# Fitting a nanobody to a Bartonella HIT domain protein

A phenylalanine on a surface loop stands out at this site, with aromatic and polar side chains of the starting nanobody gathered around it. It belongs to the target, a HIT domain-containing protein from an unclassified Bartonella, whose sequence here may cover only one domain.

Target sequence: MNSQFSLDKRLENDTKLICSLKICDLRLLDDSRWPWLVLIPRIANVVELHMLDQTSQSAIFAEMMSVSQALHNIFPDAKINTGALGNIVRQLHIHIIARHENDVNWPGPVWGVAGKIAYDDEAAFTIMDKIKHALGKDVLN

Starting nanobody: QVQLQESGGGLVQPGGSLRLSCAASGSDEVPSLMGWYRQPPGKQREWVATIWIQGGAFYADSVKGRFAISRDNAKNTVYLQMNDLKPEDTAVYYCNAISRNSRSWGQGTQVTVSS

Every structure and every change in binding described here comes from computation, not measurement. Residues are numbered sequentially along each chain, without an antibody numbering scheme. Each round makes paired replacements in the template, the best design so far.

## CDR2 and the surface around target F75

Round 1 makes G55→P and F58→N in CDR2. The binder's G55 grazes target I74, P76 and D77, while its F58 lies against I74, F75, T126, I127 and K130. Introduced into this binder, the pair is a large predicted setback for binding. No reliable pose emerges. Asparagine is probably too small and polar to cover that greasy patch, and proline may forbid a turn that glycine allows.

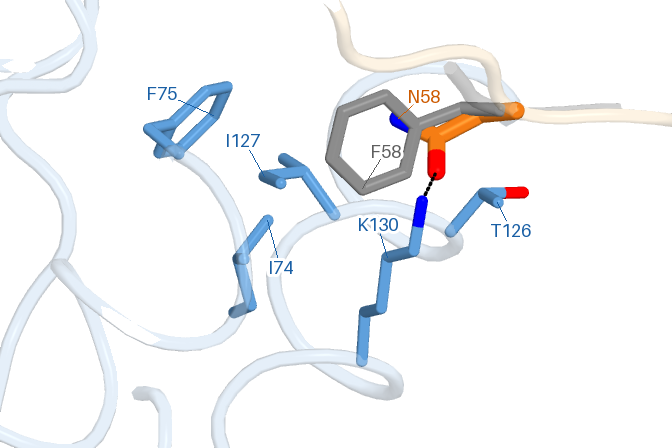
F58→N beside target I74, F75, T126, I127 and K130, with the old side chain gray, the new one orange and target residues blue. The close-ups each come from a single predicted structure, whose polar contacts are dashed; the text goes by what most predictions agree on, which may be fewer bonds.

Round 2 tries F58→P with S32→R in CDR1, where the binder's serine rests against target D103. In comparison to the template, this variant shows a large loss of predicted affinity. It too cannot be placed with confidence. Both rounds remove the F58 ring, which suggests that it matters, although arginine may also crowd position 32.

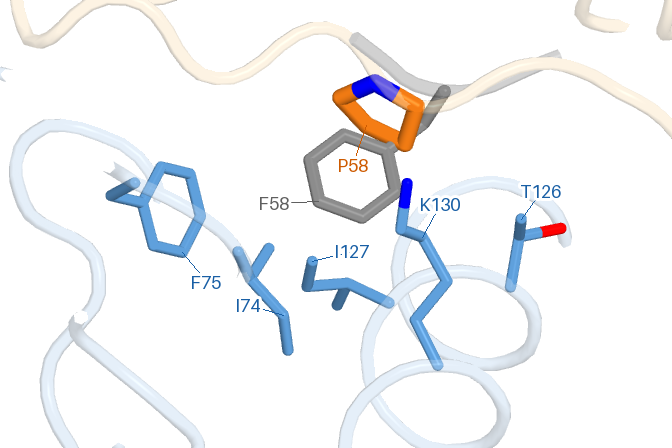
F58→P with target I74, F75, T126, I127 and K130.

## The CDR loops against the target's loops

Round 3 replaces two CDR3 arginines, with R100→T and R103→P. The first only brushes target R33 and V104, and the second target S32, I117 and A118. What happens to predicted binding is that it falls steeply. The pose becomes uncertain, and such faint contacts hardly explain why. Proline may distort CDR3, or the lost positive charge may matter near the target's aspartates.

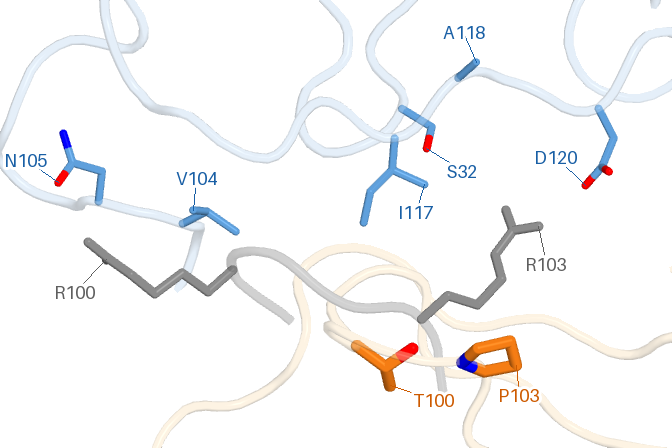
R100→T and R103→P, laid onto the template's pose, near target S32, V104, N105, I117, A118 and D120.

Round 4 combines Q54→N in CDR2 with S99→Y in CDR3. The binder's Q54 reaches among target P35, F75, A78, A98, R99 and H100, and hydrogen-bonds to the backbones of D77 and A98. Its S99 has no lasting contact. The replacements leave the nanobody a weaker binder in the prediction. Asparagine keeps only F75, A78 and H100, without the hydrogen bonds, and the tyrosine finds no partner. Binder N101 also leaves target G115. An amide one carbon shorter probably cannot reach as deeply.

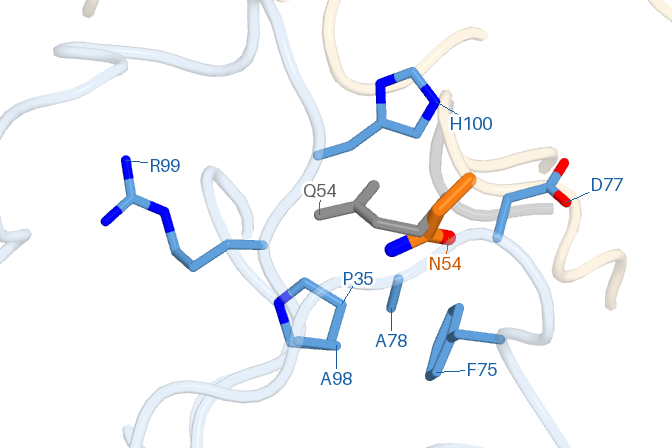
Q54→N among target P35, F75, D77, A78, A98, R99 and H100.

Round 5 makes S32→Y and N101→V. The binder's S32 touches target D103, and its N101 hydrogen-bonds to target R33 and meets G115. Predicted affinity afterwards stands far below that of the template. Tyrosine spreads over target R33, D103 and V104, but valine has no stable contact, and binder W52 loses its hydrogen bond to the backbone of target S32. The bulky ring may nudge the neighbouring loops out of register, though the loss of N101 could also contribute.

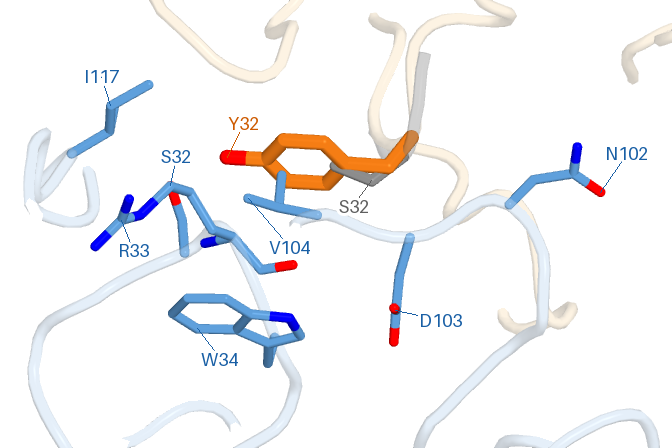
S32→Y with target S32, R33, W34, N102, D103, V104 and I117.

Round 6 brings G56→R in CDR2 and I98→D in CDR3. The binder's G56 skims target I74 and F75, and its I98 leans on target I117. Introduced together, these replacements are a severe setback for modelled binding. There is no dependable pose. Each puts a charge beside hydrophobic side chains, where shedding water is likely to cost more than it returns.

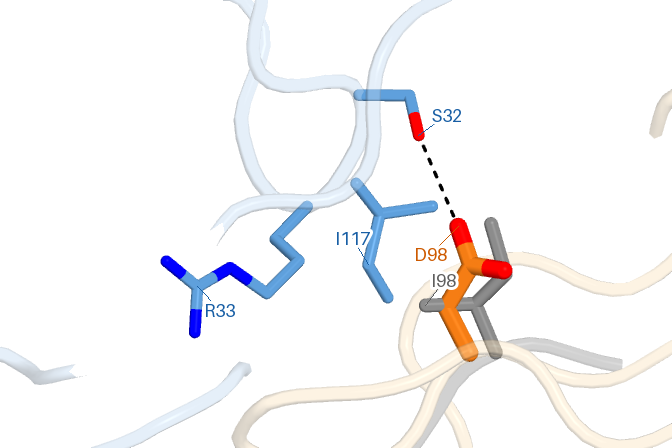
I98→D near target S32, R33 and I117.

Round 7 makes I98→V and S102→A, both in CDR3. The isoleucine contacts target I117, which the serine only grazes. Compared with the template, this binder shows a gain in predicted affinity, and it becomes the new template. V98 keeps I117 and adds target R33, while A102 remains peripheral.

Contacts shift elsewhere too. Binder S32 now hydrogen-bonds to the backbone of target R33, binder R100 hydrogen-bonds to target N105, and binder W52 meets target W34. Meanwhile, binder Y37 loses its hydrogen bond to target D120, and binder N101 lets go of R33 and G115. Slightly smaller side chains may let the loops settle differently, but neither replacement can claim the gain alone.

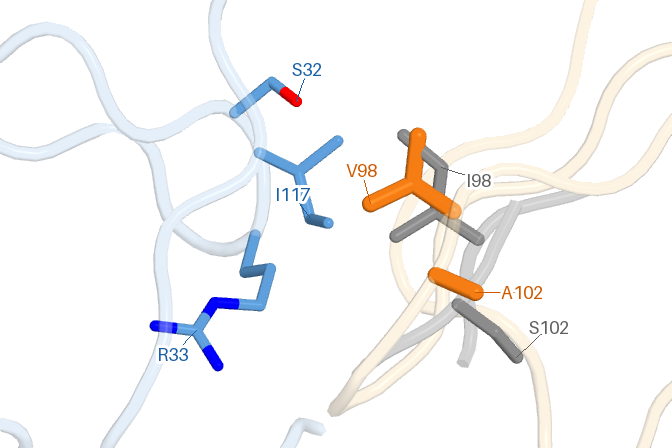
I98→V and S102→A beside target S32, R33 and I117.

## Around target S32, R33 and P35

Round 8 pairs L33→W in CDR1 with W52→T in CDR2. The binder's L33 just reaches target S32, whereas its W52 covers target S32, W34, P35, F75 and Y119. Predicted binding goes down sharply. The new tryptophan settles against target S32, but threonine retains only F75. A small side chain probably leaves this ring-lined surface underfilled, and a ring at position 33 does not appear to compensate.

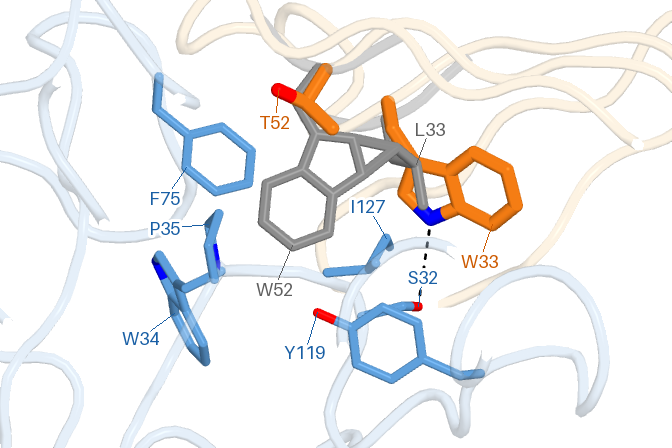
W52→T and L33→W with target S32, W34, P35, F75, Y119 and I127.

Round 9 tests V30→P in CDR1 and R100→K in CDR3. The binder's V30 touches target N102. Its R100 makes a backbone hydrogen bond to target R33, lies along V104 and N105, and hydrogen-bonds to N105. The pair yields a binder that is expected to be weaker. Proline still touches N102, and lysine keeps R33 and V104 but loses N105. That points tentatively to position 100, since lysine preserves arginine's charge without its broad hydrogen-bonding tip.

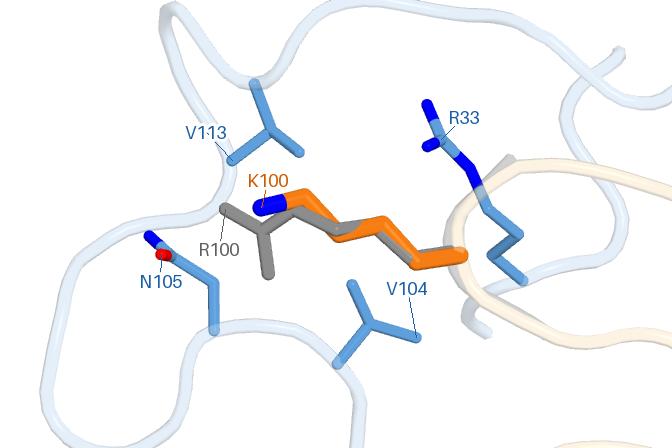
R100→K beside target R33, V104, N105 and V113.

Round 10 introduces S32→D and N101→P. The binder's S32 now sits against target R33 and hydrogen-bonds to the backbones of R33 and V104, while its N101 lightly touches target I117. Computed affinity ends up far below the template's. No trustworthy pose is found. Aspartate may be repelled by backbone carbonyls and nearby target D103, and proline may strain CDR3.

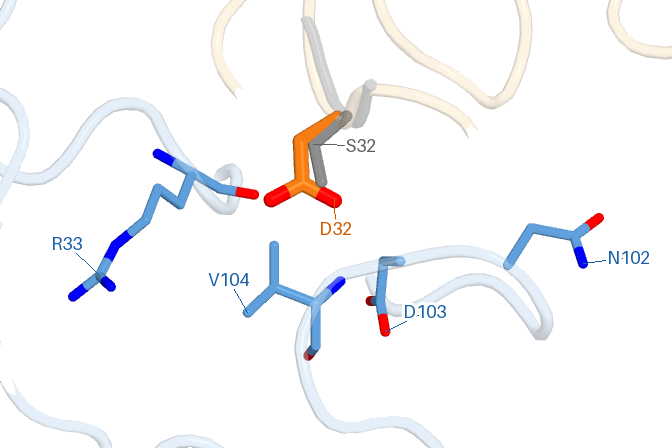
S32→D, laid onto the template's pose, near target R33, N102, D103 and V104.

Round 11 changes neighbours in CDR3, with V98→G and S99→R. The binder's valine contacts target R33 and I117, and its serine brushes those residues and V104. In this binder, the pair is a major predicted setback. The variant has no convincing placement. Glycine gives up the hydrophobic contact and may loosen the loop, while the arginine would bring a like charge near target R33.

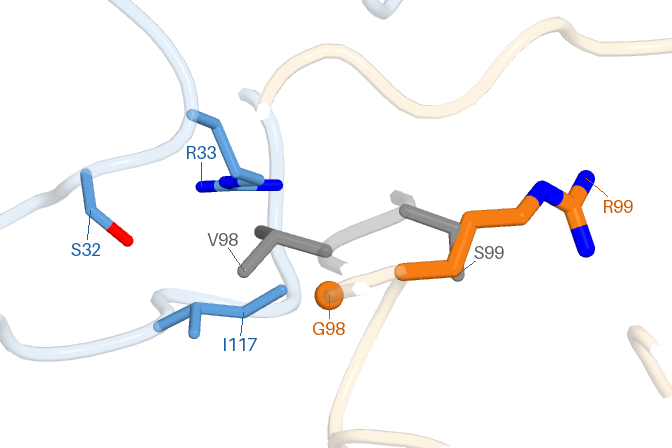
V98→G and S99→R near target S32, R33 and I117.

Round 12 makes S32→Q and R103→S. The binder's S32 is still bonded to the backbones of target R33 and V104, and its R103 now lies against target I117 and hydrogen-bonds to the backbone of A118. Relative to the template, the variant shows a heavy loss of predicted affinity. Its pose is unresolved. Every larger side chain tried at position 32 has accompanied a large loss, hinting at limited room, but serine at position 103 is probably also too short to do the arginine's work.

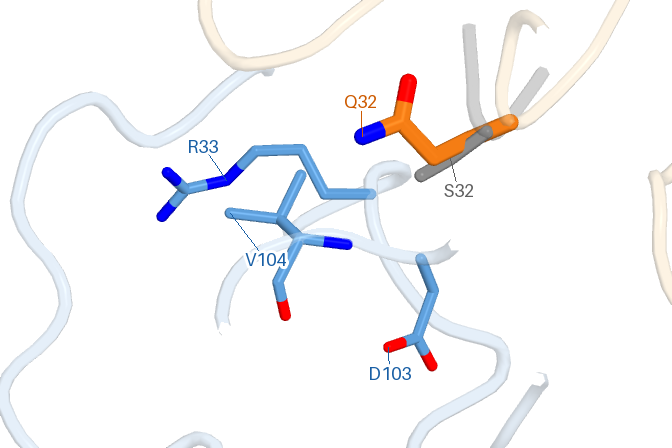
S32→Q with target R33, D103 and V104.

## Where CDR1 and CDR2 meet the target

Round 13 combines V30→P with W52→F. The binder's V30 touches target N102, and its W52 spans target S32, W34, P35, F75 and Y119. Predicted binding goes up, and both replacements enter the template. Proline keeps N102. Phenylalanine gives up S32 and W34, holds P35, F75 and Y119, and adds I127. The smaller ring may nest better in the hydrophobic part of the site. Proline's presence here also strengthens the suspicion that lysine caused the decline in round 9.

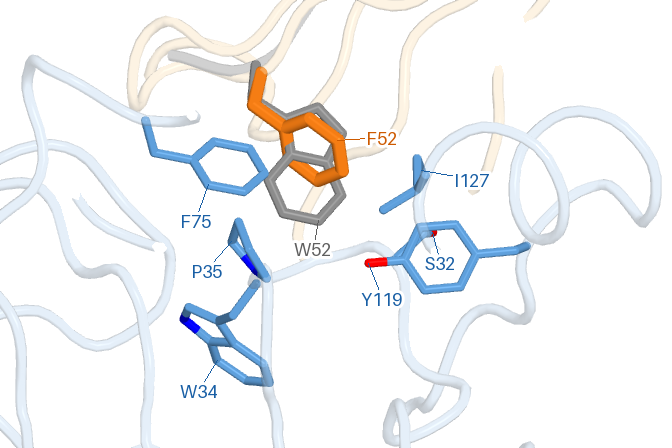
W52→F among target S32, W34, P35, F75, Y119 and I127.

Round 14 revisits both positions with P30→I and F52→W. The binder's proline rests on target N102, and its phenylalanine on target P35, F75, Y119 and I127. These replacements leave a weaker predicted binder. Isoleucine maintains the N102 contact, and tryptophan reaches target S32, R33 and W34 but loses I127. Touching more of the target evidently need not help. Phenylalanine seems the better fit, although proline could also contribute by stiffening CDR1.

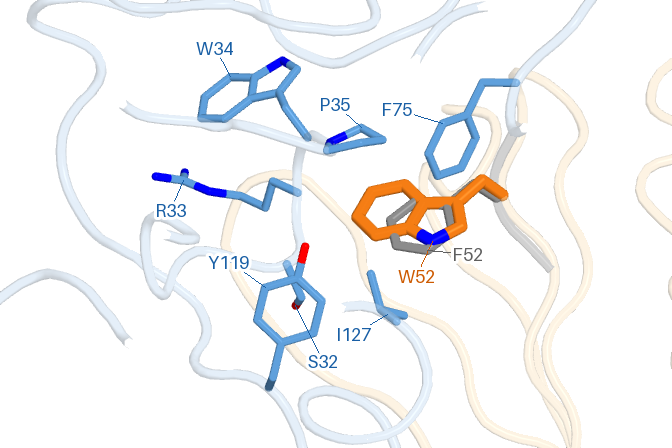
F52→W among target S32, R33, W34, P35, F75, Y119 and I127.

Round 15 makes S32→A and L33→H in CDR1. The binder's S32 contacts target R33 and hydrogen-bonds to its backbone, while its L33 only skims target S32. Predicted affinity stands above that of the template, and both replacements are kept. Alanine stays against R33 without the hydrogen bond. Histidine lies against target S32 and hydrogen-bonds to both its side chain and its backbone. A polar ring plausibly suits this serine better than leucine does, and alanine respects the apparently tight space next door, though their effects are not separated.

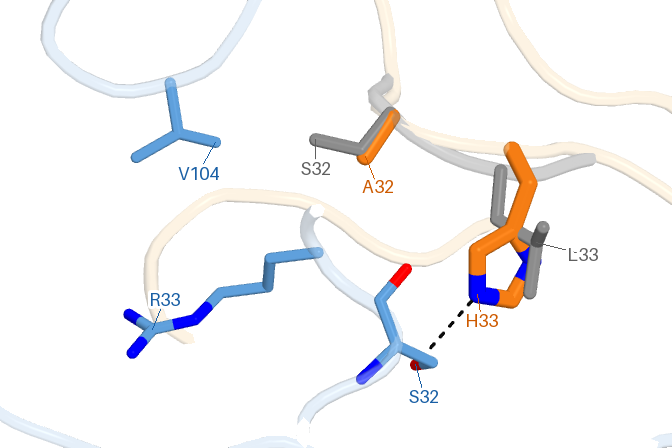
S32→A and L33→H beside target S32, R33 and V104.

## The whole interface

The best design overall comes from round 15 and carries V30→P, S32→A, L33→H, W52→F, I98→V and S102→A. It has a confidently modelled interface and is predicted to bind far better than the starting nanobody.

Final sequence: QVQLQESGGGLVQPGGSLRLSCAASGSDEPPAHMGWYRQPPGKQREWVATIFIQGGAFYADSVKGRFAISRDNAKNTVYLQMNDLKPEDTAVYYCNAVSRNARSWGQGTQVTVSS

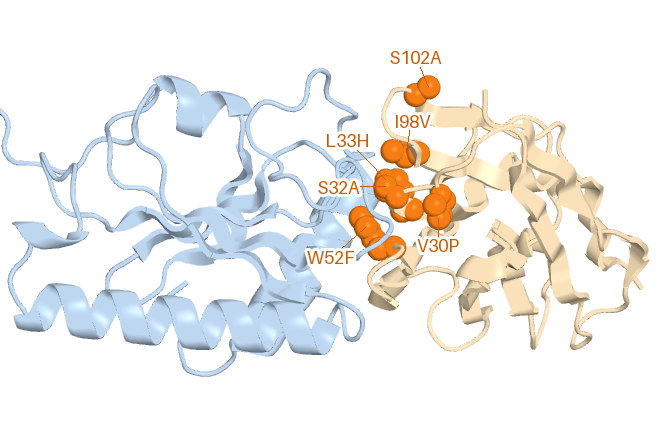
The final complex, with the target pale blue, the binder pale orange and side chains that differ from the start as orange spheres.

The predictions favor aromatic cover around target F75, supplied by phenylalanines at binder positions 52 and 58, with glutamine at 54 long enough to reach the backbone of target A98. Binder I53 meets target H100 and N102, while framework residues Y37 and W47 lie against target D120 and the helix that follows, although these three are never varied.

Along the target's loops, the predictions favor a small residue at binder position 32, a hydrogen-bonding histidine at 33 and a compact hydrophobic side chain at 98, facing target I117. The arginines at binder positions 100 and 103 appear worth keeping, and proline is accommodated at 30.

With the caution that replacements always come in pairs, the predictions argue against losing either CDR2 ring, shortening binder Q54, enlarging position 32, placing charges beside the hydrophobic contacts, or putting proline at binder positions 55, 58, 101 or 103.